# A minibinder against the helix and strand surface of HypA

The binder covered a surface of HypA made up of the N-terminal helix, a second helix beside it and an exposed strand near the C-terminus. The target was hydrogenase maturation factor HypA from Candidatus Verstraetearchaeota, and the binder was an 89-residue miniprotein. All structures and binding changes described here came from computation, with no laboratory measurement.

Target sequence: MHELSLAASVMDFLEGLSREQGFKKIEAVYIEIGGMTHIDPAQFRFSLKLVSQGTLAEGCKIYIKRKDPVLRCSSCGKEIKINLKDLGSMPLSFKCQYCGGELRVEKGRELLLKRVRGTRK

Starting binder: DEVPLGNMSFDISSRVSPHVDRQLINLVVDVADGKVTDFDGAAREFERTMRRARREGMSAAAARVLRRKFAYLMRRAKIIAAGGDPDAQ

A model of the two together, with the target as the first chain:
């Protein structure tokens, strides 16, 4: 639950990107939120709207997609994809279904900024 | 013009506690909503909370954005409290 500080980091990046691209306005940002984060999409959207007020990103469309986590077995290397609907019911000691090895989180602990749409006029 | 960023990832492993993050949200929102009458007190509380956030791992970039946002909102609130229009040039 650190959506404000995270939104501030995204805003800093957007300002730098806009200088590089010559944007006068940011129209849209496209974000993916990993399922193993504890980021609330609604709170993140609110926080990003808040920090963007008075900047070139004010009023931009914010598109957010949740992403299923991906685990990988440390022993056999198999990739295990977890449906977000099943995540809350997983036991803490979940093991690789193929070899009994330990699993590590490969994807799903990050917020990704996938795309930015802007204009130069 | 669209800029594809691939997998531009933001580090969520830094640990600003939910309590500190909520305090910052509340301060910023209270100033924005015109609920603040003690401007010096609000500024002191904001800076104290920001120092705690930095100790907990908030990045310098995020801190810079939040300080700038708070200063912007405080300037507007002071103009409104003096009977002015903060959008006038």
């Amino acid at each position: 639950m650190h959506e404000l500080s995270l939104a501030a980091s995204v805003m800093d990046f957007l300002e730098g990107l806009s200088r590089e691209q010559g944007f006068k306005k940011i129209e849209a940002v496209y974000i993916e939120i990993g399922g193993m984060t504890h980021i609330d999409p609604a709170q993140f959207r609110f926080s990003l709207k808040l920090v963007s007020q008075g900047t070139l990103a004010e009023g931009c469309k914010i598109y957010i997609k949740r992403k299923d986590p991906v685990l990988r077995c440390s022993s056999c290397g198999k990739e295990i994809k977890i449906n977000l609907k099943d995540l809350g019911s997983m036991p803490l000691s979940f093991k690789c279904q193929y070899c009994g090895g330990e699993l590590r989180v490969e994807k799903g602990r990050e917020l990704l900024l996938k795309r930015v749409r802007g204009t130069r006029k | 013009d669209e800029v594809p960023l691939g997998n531009m990832s933001f580090d969520i492993s830094s640990r600003v506690s939910p309590h500190v993050d909520r305090q910052l949200i509340n301060l910023v929102v209270d100033v924005a909503d015109g609920k603040v009458t003690d401007f010096d007190g609000a500024a002191r509380e904001f800076e104290r909370t920001m120092r705690r956030a930095r100790r907990e791992g908030m990045s310098a970039a995020a801190a810079r954005v939040l300080r700038r946002k708070f200063a912007y909102l405080m300037r507007r609130a002071k103009i409104i409290a003096a009977g002015g229009d903060p959008d006038a040039q």

The binder's first dozen residues ran along the target's strand, pairing backbone to backbone, while its first and third helices lay against the target's helices. Each step applied one or two mutations to the reference, meaning the best design up to that point, and was compared with it.

## The paired strands and the helical rim

Step 1 combined L5P and I12A and ranked about level with the reference, which was retained. Binder Leu5 had packed against target Phe13, Leu17, Leu113 and Lys114 and made a backbone hydrogen bond with Lys114. Proline, which has no backbone NH to donate, kept no lasting contact. Ala12 gave up isoleucine's contacts with target His2 and Leu6, but touched Thr37, Ile39 and Glu110 and bonded to the backbone of Arg109. Binder Gly6 also gained a backbone bond to target Arg115, so local rearrangement may have offset the losses.

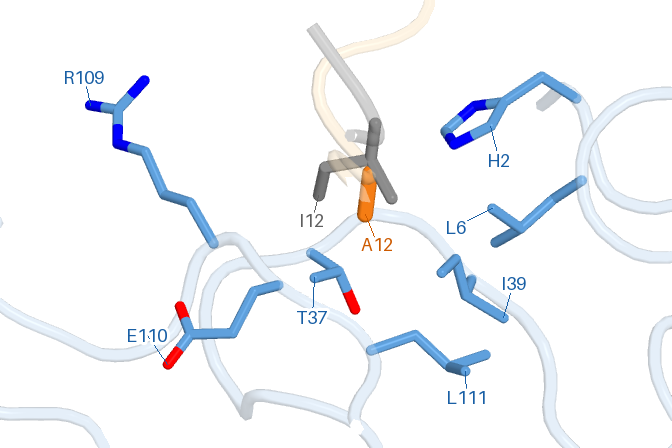
I12A near target His2, Leu6, Thr37, Ile39, Arg109 and Glu110, with the old side chain in gray, the new one in orange and target residues in blue. The close-ups each come from a single predicted structure, whose polar contacts are dashed; only those that persist from model to model count as bonds in the text.

In step 2, D1N with R68A left predicted binding essentially unchanged, and neither was kept. Binder Asn1 preserved the packing on target Phe23 and the backbone bond to Gly118, but lost the salt bridge to Arg120. Ala68 lost arginine's salt bridge to target Glu15. Both ion pairs seemed dispensable, perhaps because water competes well for charges at the edge of an interface.

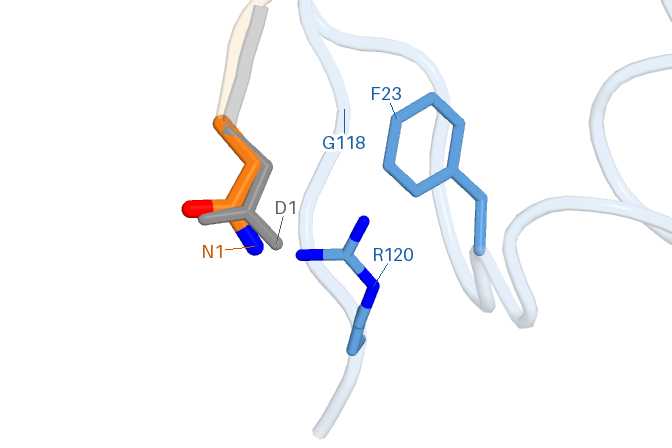
D1N beside target Phe23, Gly118 and Arg120.

R68K, in step 3, made no appreciable difference to the ranking and was not adopted. Lysine carried the same positive charge as the binder's arginine and took over its salt bridge with target Glu15.

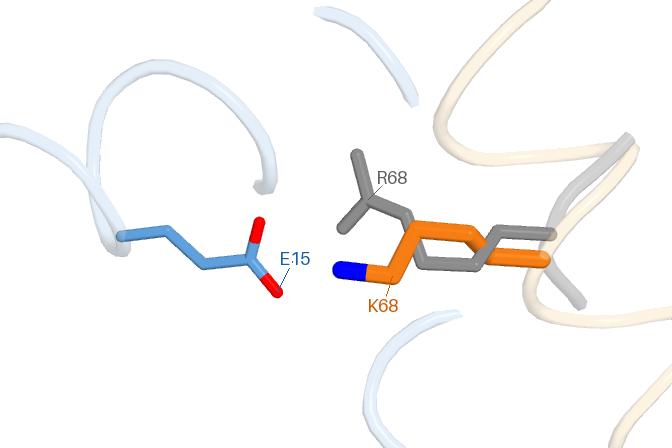
R68K opposite target Glu15.

Step 4 paired K69D with Y72N and was predicted to impair binding, so the reference stood. Binder Lys69 had packed on target Val51 and bonded to the backbone of Gln53, and Tyr72 had rested on Gly54. The variant could not be placed reliably on the target, leaving its contacts unknown. A carboxylate next to Val51 and the loss of the aromatic ring were both plausible causes, and this step could not separate them.

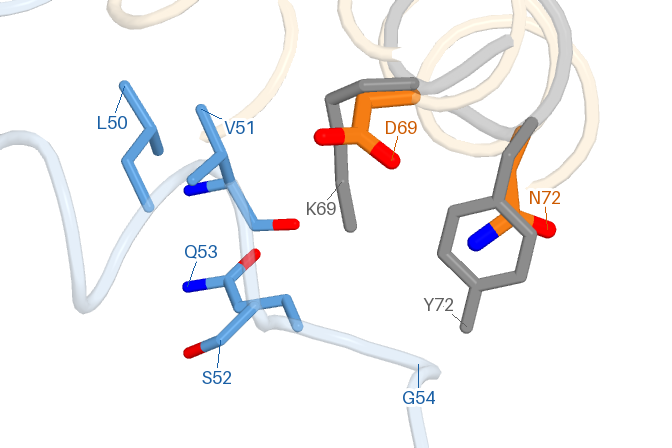
K69D and Y72N near target Leu50, Val51, Gln53 and Gly54.

The P4D variant of step 5 ranked much like the reference and was set aside. Binder Pro4 had only grazed target Lys114 and Arg115, and aspartate did the same. Placing an acid near these basic residues produced no salt bridge.

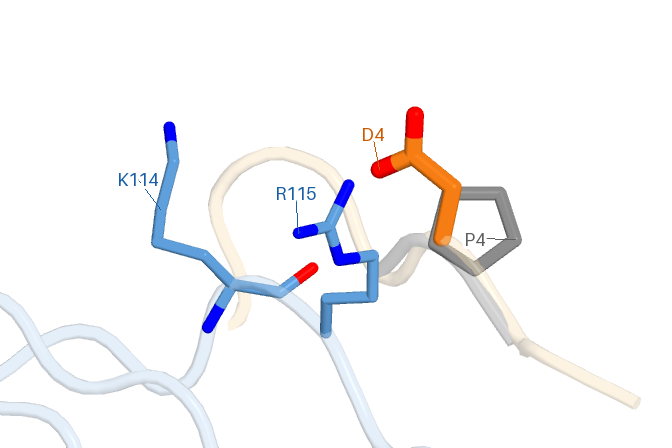
P4D alongside target Lys114 and Arg115.

Step 6, L5Q, had little effect on predicted binding, and leucine stayed. Binder Gln5 still lay on target Phe13 and Leu17 and kept the backbone bond to Lys114, although packing on Leu113 and Lys114 was lost. Together with step 1, this suggested that position 5 did not depend on a hydrophobic side chain.

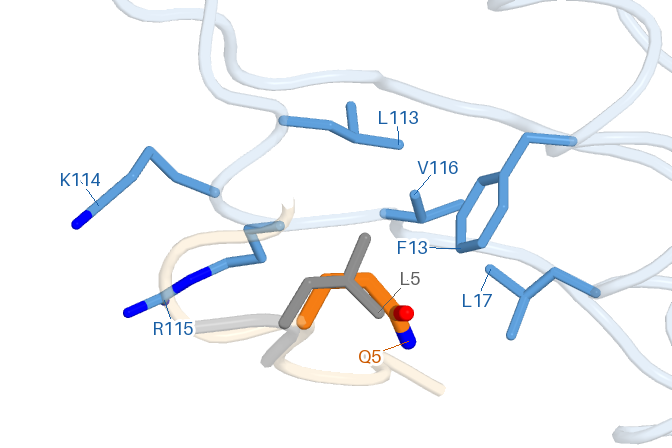
L5Q among target Phe13, Leu17, Leu113 and Lys114.

## The target's N-terminus and neighbouring contacts

Step 7 introduced D21E and A32K, which together were predicted to improve binding, and this variant became the reference. Binder Asp21 had bonded to the backbone of target Leu4 and Ser5, while sitting close to the like-charged Glu3. Glu21 kept those bonds, added one to the Ser5 side chain and no longer had the close approach to Glu3. A carboxylate suits the start of a helix, where backbone NH groups lack partners, and the longer side chain may have reached them more comfortably. However, binder Lys32 also packed on target Leu50, where alanine had made no lasting contact, so either mutation could have contributed.

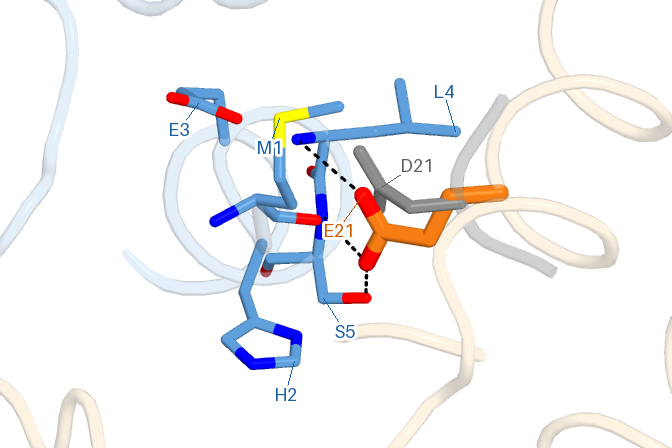
D21E at target Met1, His2, Glu3, Leu4 and Ser5.

With D1N and E21K in step 8, the binder was predicted to bind far more weakly, and both were discarded. No dependable bound arrangement emerged. D1N had been tolerated in step 2, albeit in a different background, which made E21K the likelier cause. Lysine cannot accept the hydrogen bonds that binder Glu21 received from target Leu4 and Ser5, and its positive charge is poorly suited to the start of a helix.

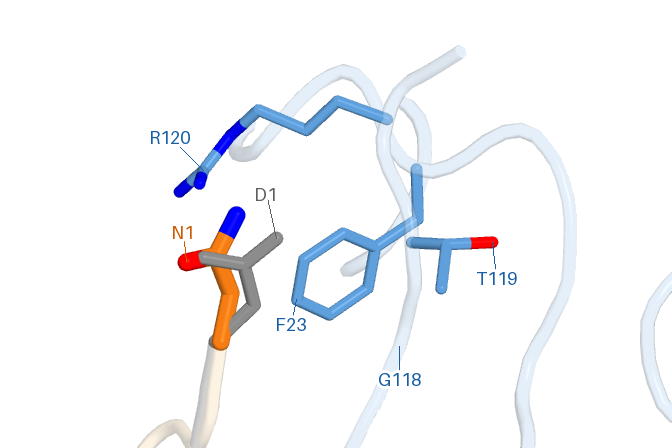
D1N next to target Phe23, Gly118 and Arg120.

In step 9, L24K alone ranked far worse than the reference and was dropped. Binder Leu24 had packed against target Leu4, whereas the lysine variant had no well-defined binding position. The mutation probably forced a charge into a nonpolar contact, though it could also have disturbed the binder's own packing.

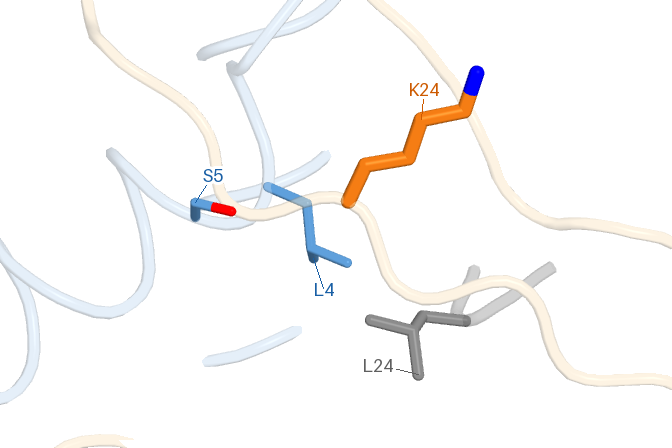
L24K near target Leu4 and Ser5, with the variant overlaid on the earlier design's pose.

S9A and I25F, in step 10, were predicted to tighten binding, and both were carried forward in a new reference. Binder position 9 only brushed target Glu110, Leu111 and Leu112 as either serine or alanine. Phe25 kept isoleucine's contact with target Leu4 and also reached Phe46. An aromatic ring bridging the two target helices was the more visible explanation, but neither mutation was tested alone.

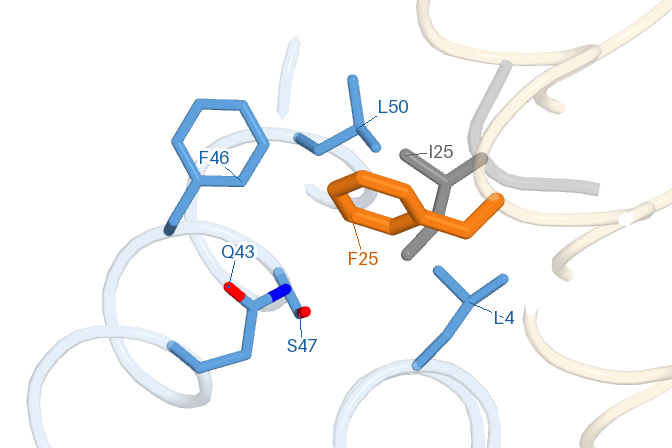
I25F among target Leu4, Gln43, Phe46, Ser47 and Leu50.

Step 11 brought together E2Y and M58A and ranked worse, leaving the reference in place. Binder Tyr2 still packed on target Arg115 and Arg117, but could not replace glutamate's salt bridges to them. Ala58 lost the marginal contact that methionine had made with target Ser5, and binder Glu21 lost its bond to the Ser5 backbone. The missing charge pairing may have mattered, although an effect of M58A could not be excluded.

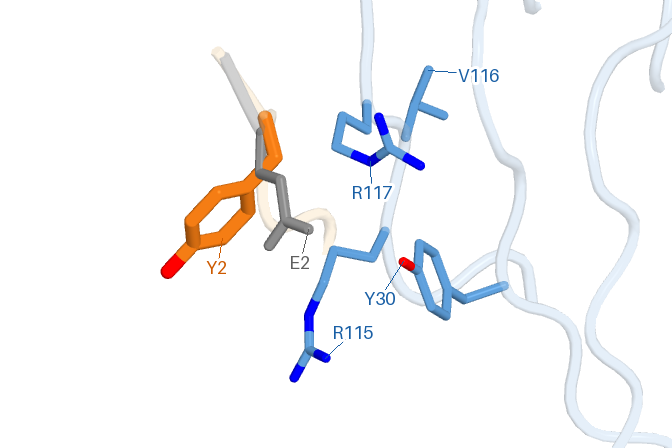
E2Y near target Tyr30, Arg115 and Arg117.

For step 12, E21Y with M58A was predicted to impair binding severely and was not retained. Binder Tyr21 packed on target Met1, His2 and Ser5 and bonded to the Ser5 side chain, but lacked glutamate's charge and its backbone bond. Ala58 again made no lasting contact. Since M58A was also present in the milder decline of step 11, the result suggested that extra packing at position 21 was no substitute for a carboxylate.

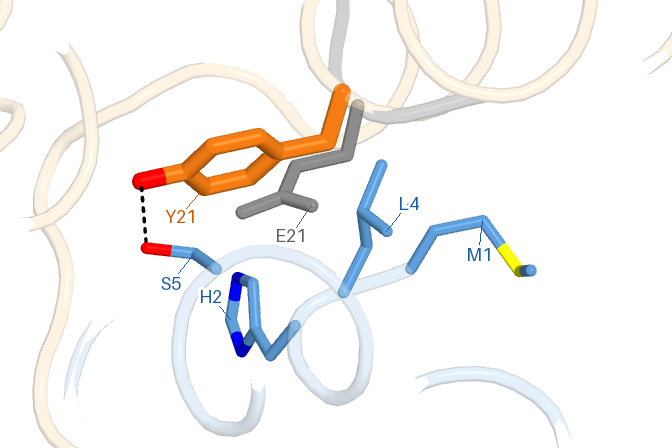
E21Y at target Met1, His2, Leu4 and Ser5.

## The faces of the target's helices

Step 13 tried M8L with V65R, and the variant ranked far below the reference, which stayed. Binder Met8 had packed on target Phe13 and paired with the backbone of Leu113, while Val65 had nestled against Ala8, Met11 and Asp12. The modelled complex was too uncertain to show new contacts. Arginine may have been too large and polar for the valine's site, despite the nearby acids, but the contribution of M8L was not isolated.

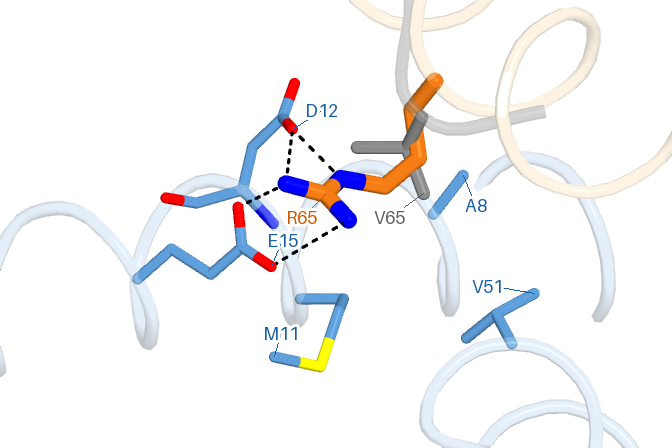
V65R facing target Ala8, Met11, Asp12, Glu15 and Val51.

K69V, in step 14, was predicted to improve binding and entered the reference. Binder Val69 kept the packing on target Val51 while giving up lysine's hydrogen bonds to the backbone of Val51 and Gln53. Nearby, binder Val29 gained contact with target Leu50, and Lys32 shifted from Leu50 to Gln53. A compact nonpolar side chain apparently suited this spot better than a charged one. That reading also fitted step 4, whose decline was unlikely to reflect the lost lysine bonds alone.

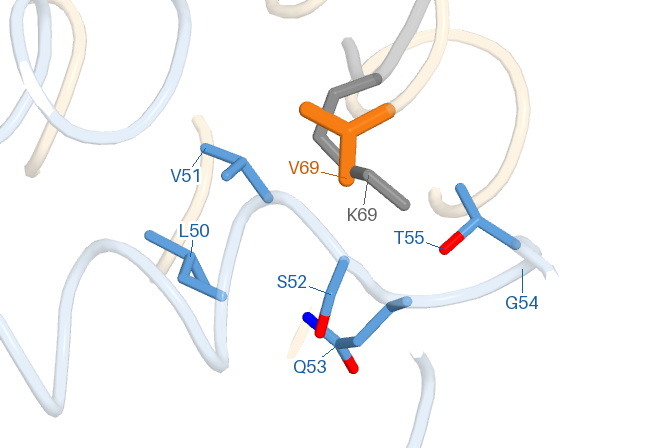
K69V beside target Leu50, Val51, Gln53 and Gly54.

Step 15 combined A62R and R68M with no clear change in predicted binding, and neither was adopted. Where alanine had made only slight contact, binder Arg62 packed on target Ser5, Ala8 and Ser9 and hydrogen-bonded to both serines. Met68 lost the salt bridge to target Glu15, which binder Arg64 picked up. Binder Glu21 gained a bond to target His2 but lost the one to the Ser5 backbone, so gains and losses may have cancelled.

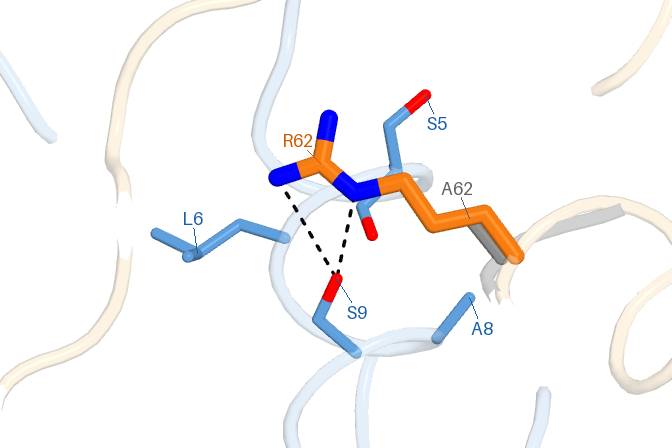
A62R against target Ser5, Leu6, Ala8 and Ser9.

In step 16, M8F and A61Y ranked on a par with the reference and were left out. Binder Phe8 reproduced methionine's packing on target Phe13 and its backbone bond to Leu113. Tyr61 lay against target Asp12, as alanine had. Both rings were accommodated, but neither found a new partner.

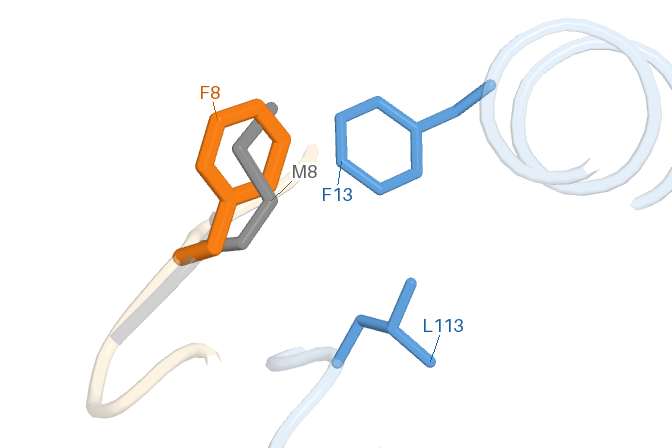
M8F next to target Phe13 and Leu113.

## The interface as a whole

The best design was the reference from step 14, carrying S9A, D21E, I25F, A32K and K69V. It ranked far better than the starting binder, and its interface was predicted with confidence.

Final binder: DEVPLGNMAFDISSRVSPHVERQLFNLVVDVKDGKVTDFDGAAREFERTMRRARREGMSAAAARVLRRVFAYLMRRAKIIAAGGDPDAQ

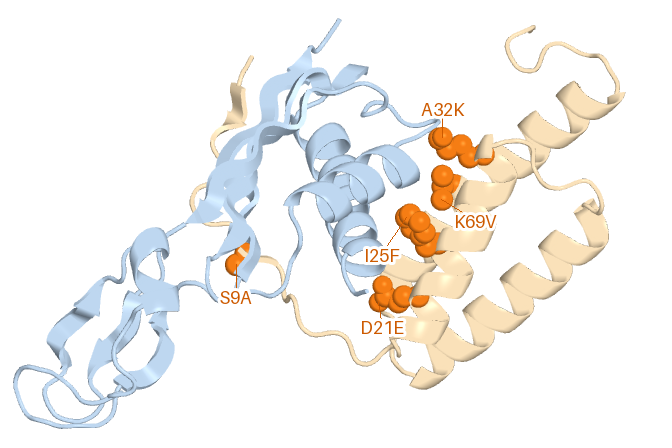
The whole final complex, with the target in pale blue, the binder in pale orange and side chains that differ from the start as orange spheres.

The predictions favored an acid at binder position 21, hydrogen-bonded to the start of the target's first helix. Glutamate served in the best design, while variants with lysine or tyrosine there ranked far worse. They also favored nonpolar cover over target Leu4, Ala8, Met11, Phe46, Leu50 and Val51. This meant leucine at binder position 24, phenylalanine at 25 and compact valines at 65 and 69, supported by Val28, Val29 and Leu66. Charges in this patch appeared best avoided, with the clearest evidence at positions 24 and 69.

Along the target's strand, the best design kept backbone pairing to Leu111, Leu113, Lys114, Val116 and Gly118. Binder Phe10, never varied, packed on target Val10, Phe13 and Leu113. Glutamate at binder position 2, facing target Arg115 and Arg117, seemed worth preserving. By contrast, the predictions tolerated losing the salt bridges from binder positions 1 and 68 and changing the side chains at 4, 5 and 12, and showed no net benefit in variants with added bulk at 8, 61 or 62.